Target, endoribonuclease L-PSP from Sordariales: MSEPTSSLKPVFFTYRGHGEILSKEFHYSQAVRIGNRIEISGQGGWDPSTGAIPSSLTEEIEQAFSNVELTLQAASPDPSKKVTWRQVYSARSFHTPASMTEDGLAAVAAALKKFCGPDHKPILTAVGTPQLALPGMNIEIEVVALVDLNN

Starting design, a 92-residue minibinder: SKEEKAEERVRYLIRILRARIKQLRENMEDPEGFSLEDLQERFENLAKAAEYVIKFIKENPMKSEAGRELREQFAEVLPDIVEAGKELEKLQ

Computed backbone of the complex, before any changes:
């Protein structure tokens, strides 16, 4: 085999601001692109500039969904090419007891509908856990996307 | 407990503030890598992050010995932020 084709070589990304702080402090990347597929590290509901987590669970969940888009965009093959929840085909949500509730799951469903639109429904697994890795988190979302899905 | 969770969170937030200060200072020493505009934005985010910690501590009182120690550790961080801002001003 000649060199692995350059299109299949993983390329790693970190979004600017809080993402690069976390990446350096904990020695990991926020996203990877392999060909036209993007995979991301789980995103919490932190402010992407400051790391502040909203006191409202609904706001934390919405911020986590927004941070997913920020992270996907950091891994876009072209800065002008938008990669959003419209490109996500698989999602996992991880919940502390505070968010593994009827209201928390309803907020996730509402956010999925808002960010994906009524015609796009990625597959989903939602999992409860006693705690998440960073203090103050109640939700974490990881996704896989295809850059050209729904274009 | 609620108080123990606040202590864990403040300890983490202080760690992240220290990381931000360290990285900003390293960035200021690398003239090839960072524009003045980028450095100013990073300092603004550092200041906003510190303001968040002040607000969080006010809203989540910690009465324990550990809480007192954390308030002292946070107070030690604030001069470092002020000094980083002064260092940034010298680059302008």
């Amino acid at each position: 085999m000649s060199e692995p084709t350059s299109s299949l070589k993983p390329v790693f990304f970190t979004y600017r601001g809080h993402g690069e702080i976390l990446s350096k402090e904990f020695h990991y990347s926020q996203a990877v692109r392999i060909g036209n597929r993007i995979e991301i590290s789980g995103q919490g509901g932190w402010d992407p500039s400051t790391g502040a987590i909203p006191s409202s669970l609904t706001e934390e969940i919405e911020q986590a969904f927004s941070n997913v888009e920020l992270t996907l965009q950091a891994a876009s093959p072209d800065p002008s090419k938008k990669v959003t929840w419209r490109q996500v085909y698989s999602a996992r949500s991880f919940h502390t007891p505070a968010s593994m509730t009827e209201d928390g799951l309803a907020a996730v469903a509402a956010a999925l509908k808002k960010f994906c639109g009524p015609d796009h429904k990625p597959i989903l697994t939602a999992v409860g856990t006693p705690q998440l890795a960073l203090p103050g988190m109640n939700i974490e979302i990881e996704v896989v996307a295809l850059v050209d899905l729904n274009n | 407990s609620k108080e123990e969770k606040a202590e864990e969170r403040v300890r983490y937030l202080i760690r992240i503030l220290r990381a931000r200060i360290k990285q900003l200072r390293e960035n200021m020493e690398d003239p090839e890598g960072f524009s003045l505009e980028d450095l100013q934005e990073r300092f603004e985010n550092l200041a906003k992050a510190a303001e968040y910690v002040i607000k969080f501590i006010k809203e989540n009182p910690m009465k324990s010995e550990a809480g007192r120690e954390l308030r002292e550790q946070f107070a030690e961080v604030l001069p470092d932020i002020v000094e980083a801002g002064k260092e940034l001003e010298k680059l302008q």

The site combines a helical stretch of the target, including His18, Glu20, Ile21, Lys24, Glu25 and Phe26, with loops carrying Arg16, Ser49 to Ile53, and Leu134 to Gly136. The binder meets it with its first two helices. All structures and binding effects here are computed, not measured, and may be mistaken.

## Variant 1: position 12

Q: In the binder's first helix, Tyr12 rests against the target's Phe26, Leu134 and Pro135. Is binding predicted to survive tyrosine 12 to leucine intact?

A: No, predicted binding weakens sharply. Leucine reaches the same three residues, and binder Arg9 gains hydrogen bonds to the target's backbone, so the contacts alone do not explain the loss. A broad aromatic ring probably fills this hydrophobic patch better. The starting design remains the current lead.

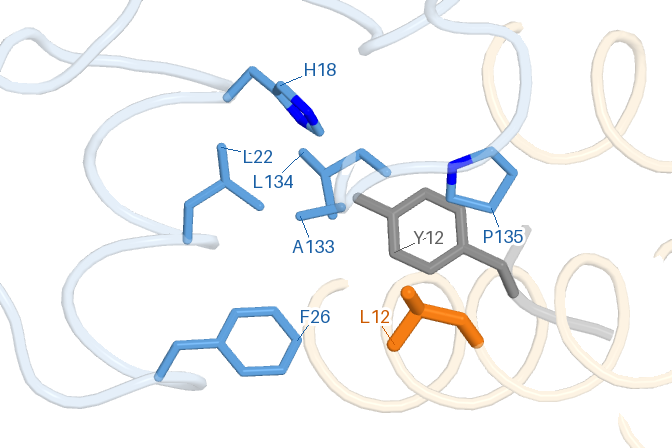
Tyrosine 12 to leucine near the target's Phe26, Leu134 and Pro135, with the old side chain gray, the new one orange and target residues blue. Only one of the repeated predictions is pictured each time, with dashes for its possible hydrogen bonds; the description keeps to bonds found in a majority of the models.

## Variant 2: position 48

Q: Lys48, in the binder's second helix, lies against target Thr50. Rank lysine 48 to valine against the current lead: which is expected to bind more strongly?

A: The current lead is predicted to be stronger and stays. Valine still touches Thr50, while elsewhere binder Glu26 loses its salt bridge to target Lys24. The cause is unclear, though valine's branching close to the backbone may suit the helix poorly.

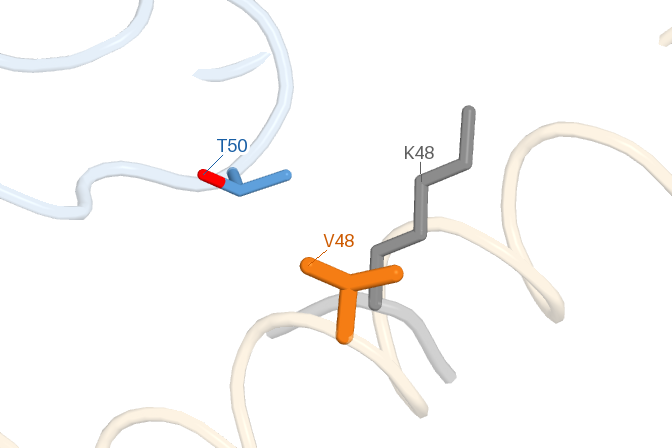
Lysine 48 to valine beside the target's Thr50.

## Variant 3: position 23

Q: Gln23, in the binder's first helix, touches target Ile21. Assess whether glutamine 23 to asparagine damages predicted binding.

A: It doesn't; modelled binding is stable. The shorter amide still reaches Ile21, which suggests that the extra length is unnecessary. With nothing gained, the current lead stands.

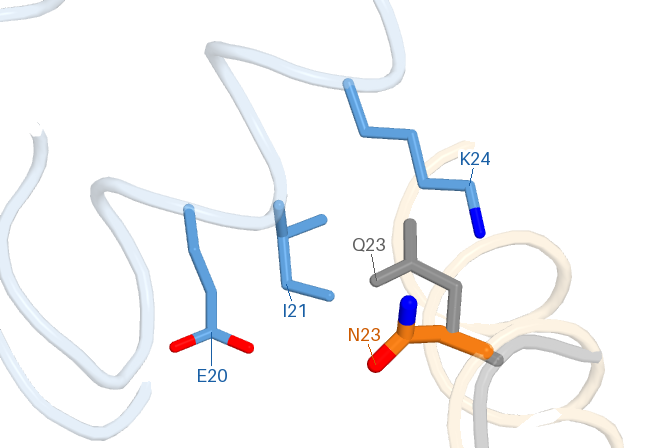
Glutamine 23 to asparagine near the target's Glu20, Ile21 and Lys24.

## Variant 4: positions 19 and 45

Q: Binder Ala19 sits against target Glu25, and binder Asn45 against target Ser49. Is predicted binding preserved, improved or reduced following alanine 19 to arginine with asparagine 45 to histidine?

A: It is reduced in the prediction, and neither mutation is kept. Arg19 forms a salt bridge with Glu25 and touches target Ile21, while His45 stays against Ser49. Binder Glu26 loses its bridge to target Lys24. A new charge pair evidently does not guarantee a gain, but this variant cannot separate the two mutations.

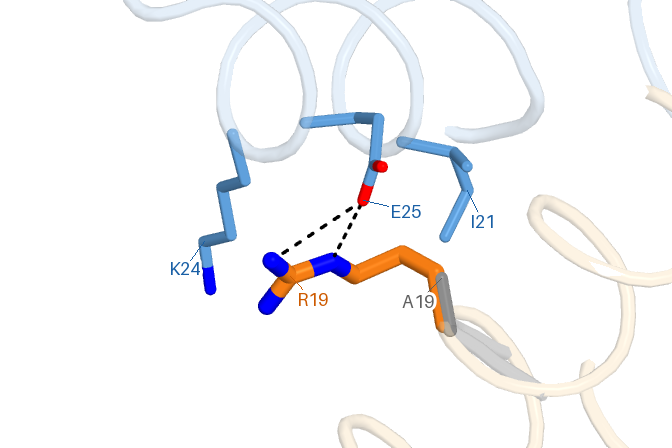
Alanine 19 to arginine near the target's Ile21, Lys24 and Glu25.

## Variant 5: position 49

Q: Ala49, in the binder's second helix, nestles against target Thr50. Would you expect alanine 49 to proline to improve on the current lead?

A: No, it is predicted to be a large step backward and is dropped. The variant cannot be placed reliably on the target, so its contacts are unknown. Proline lacks the backbone hydrogen that a helix needs for bonding, and probably distorts this one where it meets the target.

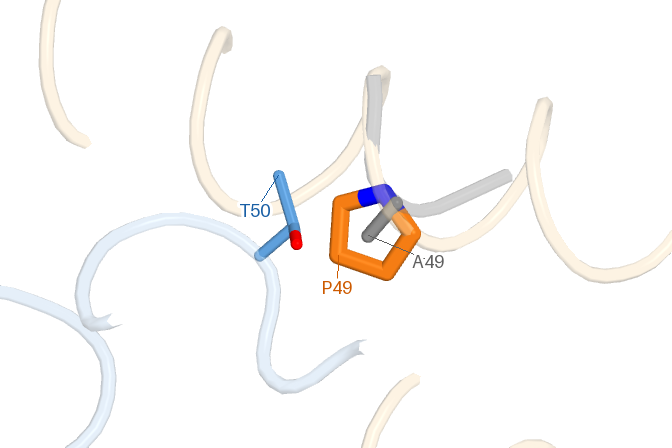
Alanine 49 to proline with the target's Thr50.

## Variant 6: position 52

Q: Farther along that helix, binder Tyr52 covers target Ala52. Does modelled binding come through tyrosine 52 to threonine intact?

A: No, modelled binding weakens, so tyrosine stays. Threonine still touches the target's alanine, but probably covers less of the loop than the ring does and is less comfortable in a helix.

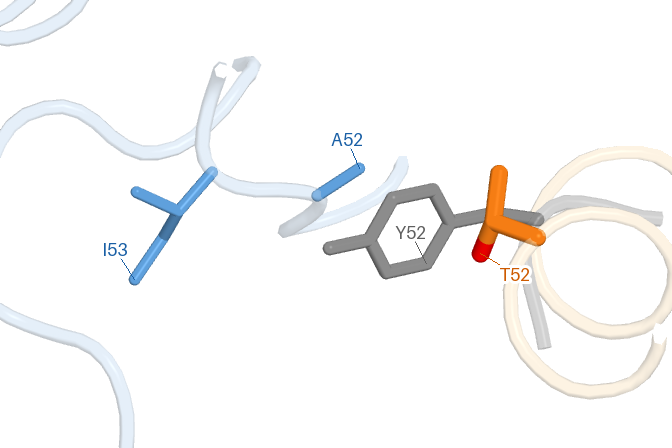
Tyrosine 52 to threonine beside the target's Ala52 and Ile53.

## Variant 7: positions 42 and 79

Q: Arg42, in the binder's second helix, forms a salt bridge with target Glu20 but lies near the like charge of target Arg16. Binder Pro79, in the third helix, has no steady target contact. Which is expected to bind more strongly, the current lead or arginine 42 to aspartate with proline 79 to alanine?

A: The variant appears stronger in the prediction and becomes the current lead, carrying both mutations. Asp42 gives up Glu20 and pairs with Arg16, which loses its bridge to binder Asp38. Binder Gln23 gains a hydrogen bond to target Lys24, and binder Arg15 gains one to the backbone of target Glu25. Binder Arg20 loses its bonds to target His18 and Thr50.

Turning repulsion into attraction is a plausible reason for the gain. However, Ala79 may steady its helix without touching the target, so neither mutation can take sole credit.

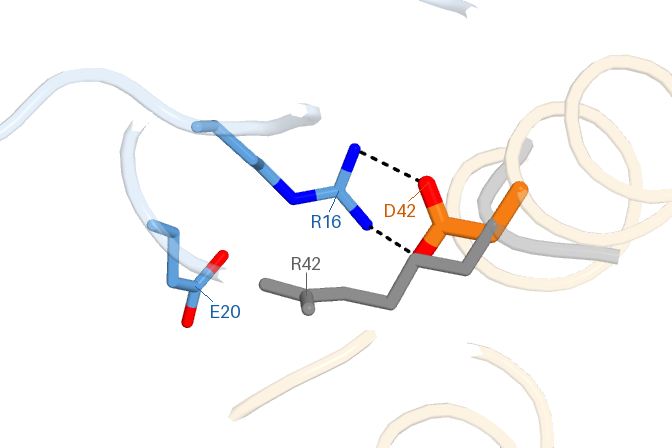
Arginine 42 to aspartate near the target's Arg16 and Glu20.

## Variant 8: positions 8 and 9

Q: Early in the binder's first helix, Glu8 touches target Pro135, and Arg9 touches target Pro135 and Gly136. Assess whether glutamate 8 to alanine with arginine 9 to tyrosine harms predicted binding.

A: It doesn't; predicted binding holds level, and the current lead is unchanged. Ala8 only grazes Pro135. Tyr9 keeps the arginine's contacts and also reaches target Ile53, hydrogen bonding to its backbone. The gain and loss may cancel, or both may matter little.

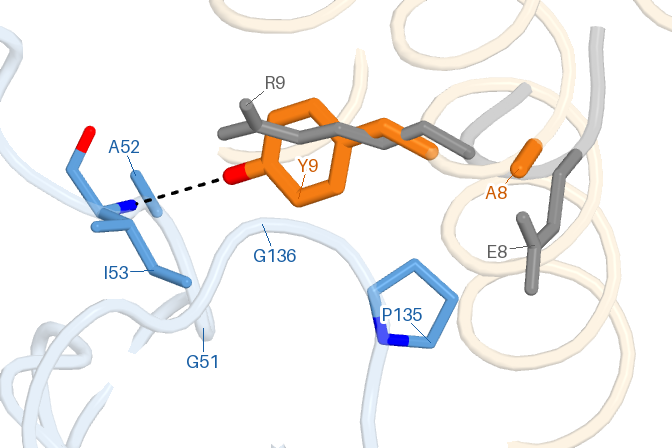
Arginine 9 to tyrosine and glutamate 8 to alanine near the target's Ile53, Pro135 and Gly136.

## Variant 9: position 23

Q: Binder Gln23 now touches target Ile21 and hydrogen bonds to target Lys24. Is computed binding preserved, improved or reduced following glutamine 23 to leucine?

A: It is predicted to be preserved, and glutamine stays. Leucine exchanges the hydrogen bond for packing against the target's Glu20, Ile21 and Lys24. Since asparagine is also tolerated, this position seems to accept both polar and hydrophobic side chains.

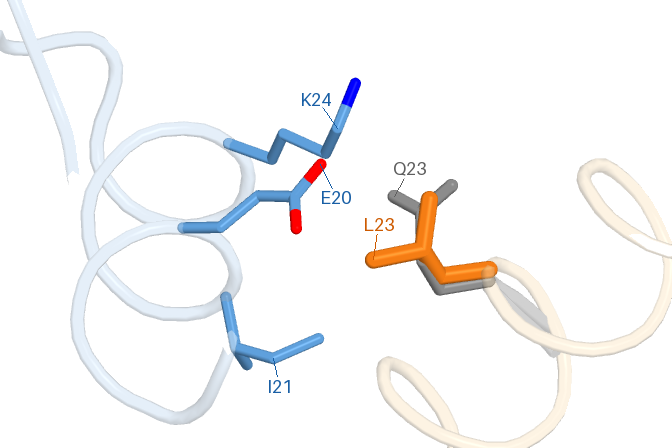
Glutamine 23 to leucine beside the target's Glu20, Ile21 and Lys24.

## Variant 10: positions 15 and 20

Q: In the binder's first helix, Arg15 holds target Glu25 by a salt bridge and a backbone hydrogen bond, and leans on target Phe26. Binder Arg20 lies on target Ile21 and bonds to the backbone of target Ser49. Is arginine 15 to asparagine with arginine 20 to serine predicted to be an improvement?

A: No, it is a predicted step backward, and the pair is discarded. Asn15 has no lasting hold on the target, and Ser20 scarcely reaches Ile21. Both side chains look too short for these contacts, though either could account for most of the loss.

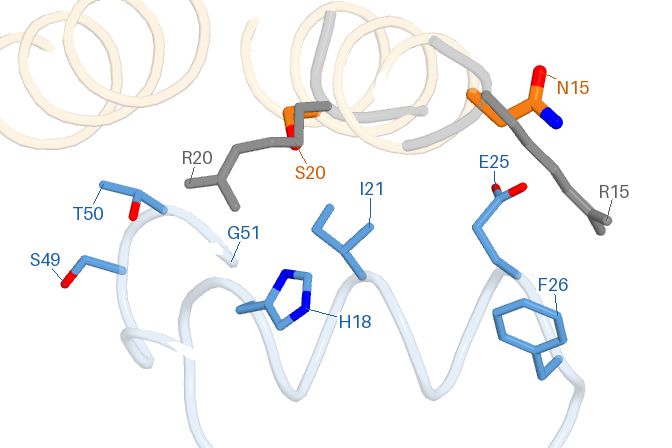
Arginine 20 to serine and arginine 15 to asparagine near the target's Ile21, Glu25, Phe26 and Ser49.

## Variant 11: positions 15 and 52

Q: Binder Arg15 engages target Glu25 and Phe26, while binder Tyr52 covers target Ala52. Is binding expected to withstand arginine 15 to aspartate with tyrosine 52 to tryptophan?

A: No, predicted binding falls steeply, so the current lead stays. Trp52 still touches Ala52, but Asp15 makes no steady contact. Binder Tyr12 also loses target Phe26, and binder Ile16 loses target Ile21. Repulsion between Asp15 and Glu25 may displace the first helix, although the bulkier tryptophan could also be responsible.

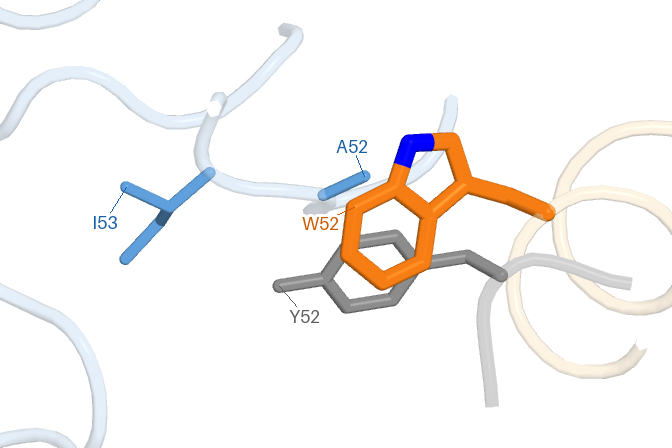
Tyrosine 52 to tryptophan beside the target's Ala52 and Ile53.

## Variant 12: position 20

Q: Binder Arg20 contacts target Ile21 and the backbone of target Ser49. Rank arginine 20 to lysine against the current lead: which is predicted to bind more strongly?

A: Neither; they look equivalent in the model, and lysine is not adopted. It keeps both contacts and adds a hydrogen bond to target His18. One long, positive side chain apparently substitutes for the other, with no clear benefit from the extra bond.

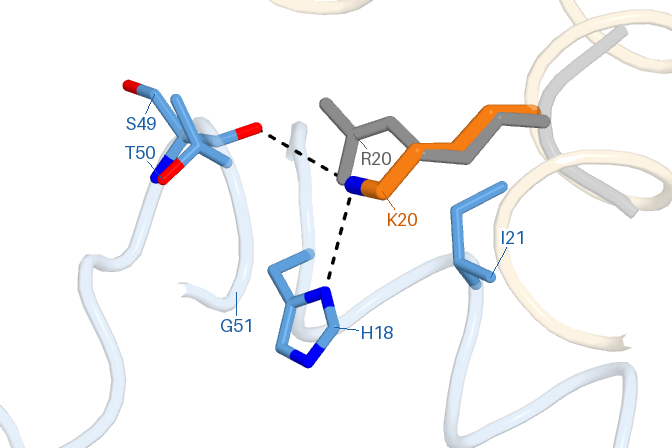
Arginine 20 to lysine near the target's His18, Ile21 and Ser49.

## Variant 13: position 19

Q: Binder Ala19 rests on target Glu25. Assess whether alanine 19 to arginine, on its own, damages modelled binding.

A: It doesn't; predicted binding is steady, and alanine remains. Arg19 again bridges to Glu25 and reaches target Ile21, but binder Ile16 loses Ile21 and binder Arg15 loses its backbone bond to Glu25. The arginine may largely replace its neighbours' contacts. This points toward His45 as the liability in variant 4, although the current lead has changed since then.

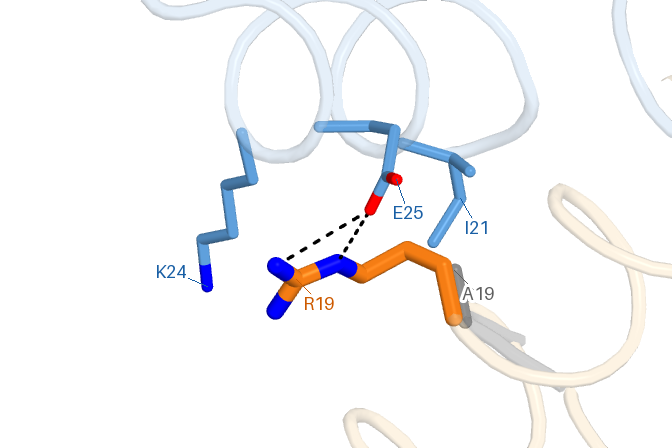
Alanine 19 to arginine beside the target's Ile21, Lys24 and Glu25.

## Variant 14: positions 15 and 26

Q: Binder Arg15 pairs with target Glu25 and touches target Phe26, while binder Glu26 pairs with target Lys24. Is predicted binding preserved, improved or reduced following arginine 15 to glutamine with glutamate 26 to threonine?

A: It is preserved in the model, so the current lead holds. Gln15 hydrogen bonds to Glu25, and Thr26 has no regular target contact. Neither salt bridge seems essential. Glutamine may suffice because it still reaches Glu25, unlike asparagine or aspartate.

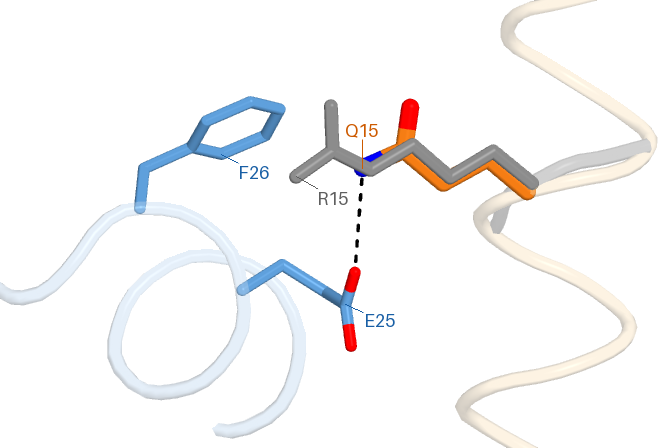
Arginine 15 to glutamine near the target's Glu25 and Phe26.

## Variant 15: position 20

Q: Binder Arg20 lies along target Ile21 and hydrogen bonds to the backbone of target Ser49. Would you expect arginine 20 to methionine to improve on the current lead?

A: Yes, it is a predicted improvement and is carried forward. Methionine keeps the Ile21 contact without the hydrogen bond. Binder Ile16 now also touches target His18, and binder Ala19 reaches Ile21, while binder Lys48 leaves target Thr50. A long, uncharged side chain probably lets the helix settle around Ile21 without the cost of partly burying a charge. That fits lysine matching arginine and the loss in the variant containing serine.

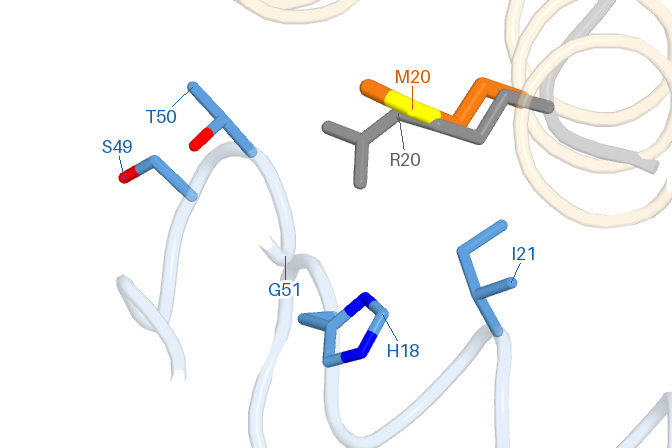
Arginine 20 to methionine near the target's His18, Ile21, Ser49 and Thr50.

## What the target wants

Variant 15 is the best design overall and is predicted to bind more strongly than the start, with a confidently modelled interface. It carries arginine 20 to methionine, arginine 42 to aspartate and proline 79 to alanine.

Final design: SKEEKAEERVRYLIRILRAMIKQLRENMEDPEGFSLEDLQEDFENLAKAAEYVIKFIKENPMKSEAGRELREQFAEVLADIVEAGKELEKLQ

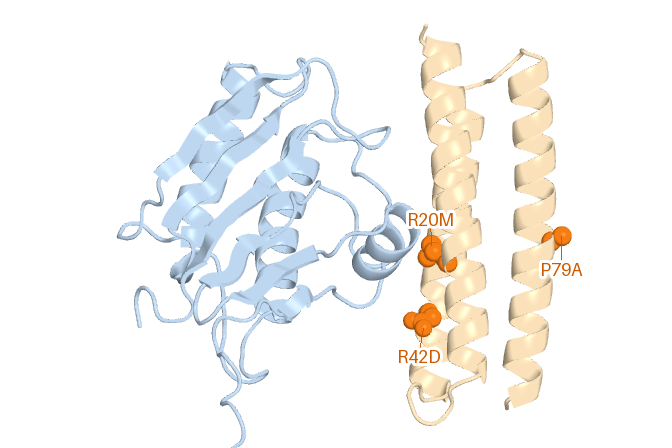
The final complex, with the target pale blue, the binder pale orange and side chains that differ from the start as orange spheres.

The predictions favor a hydrophobic face on the binder's first helix. Tyr12 supplies an aromatic ring against the target's Phe26, Leu134 and Pro135, while Ile16, Ala19 and a long, nonpolar Met20 gather around target Ile21. Binder position 15 appears to need a polar side chain long enough to reach target Glu25, such as arginine or glutamine. Binder positions 8, 9, 23 and 26 look more forgiving.

On the binder's second helix, the predictions favor alanine at 49 against target Thr50 and tyrosine at 52, which in the final design covers target Ala52 and bonds to the backbone of target Ile53. They also favor an acidic residue at 42 facing target Arg16, though its benefit is seen only together with binder Ala79.

In the binder, the predictions argue against proline at 49, valine at 48 and smaller replacements for Tyr12 or Tyr52. Short or acidic residues at 15, serine at 20, histidine at 45 and tryptophan at 52 are suspect, but appear only in paired mutations. An added salt bridge or hydrogen bond is not, by itself, a reason to expect stronger binding.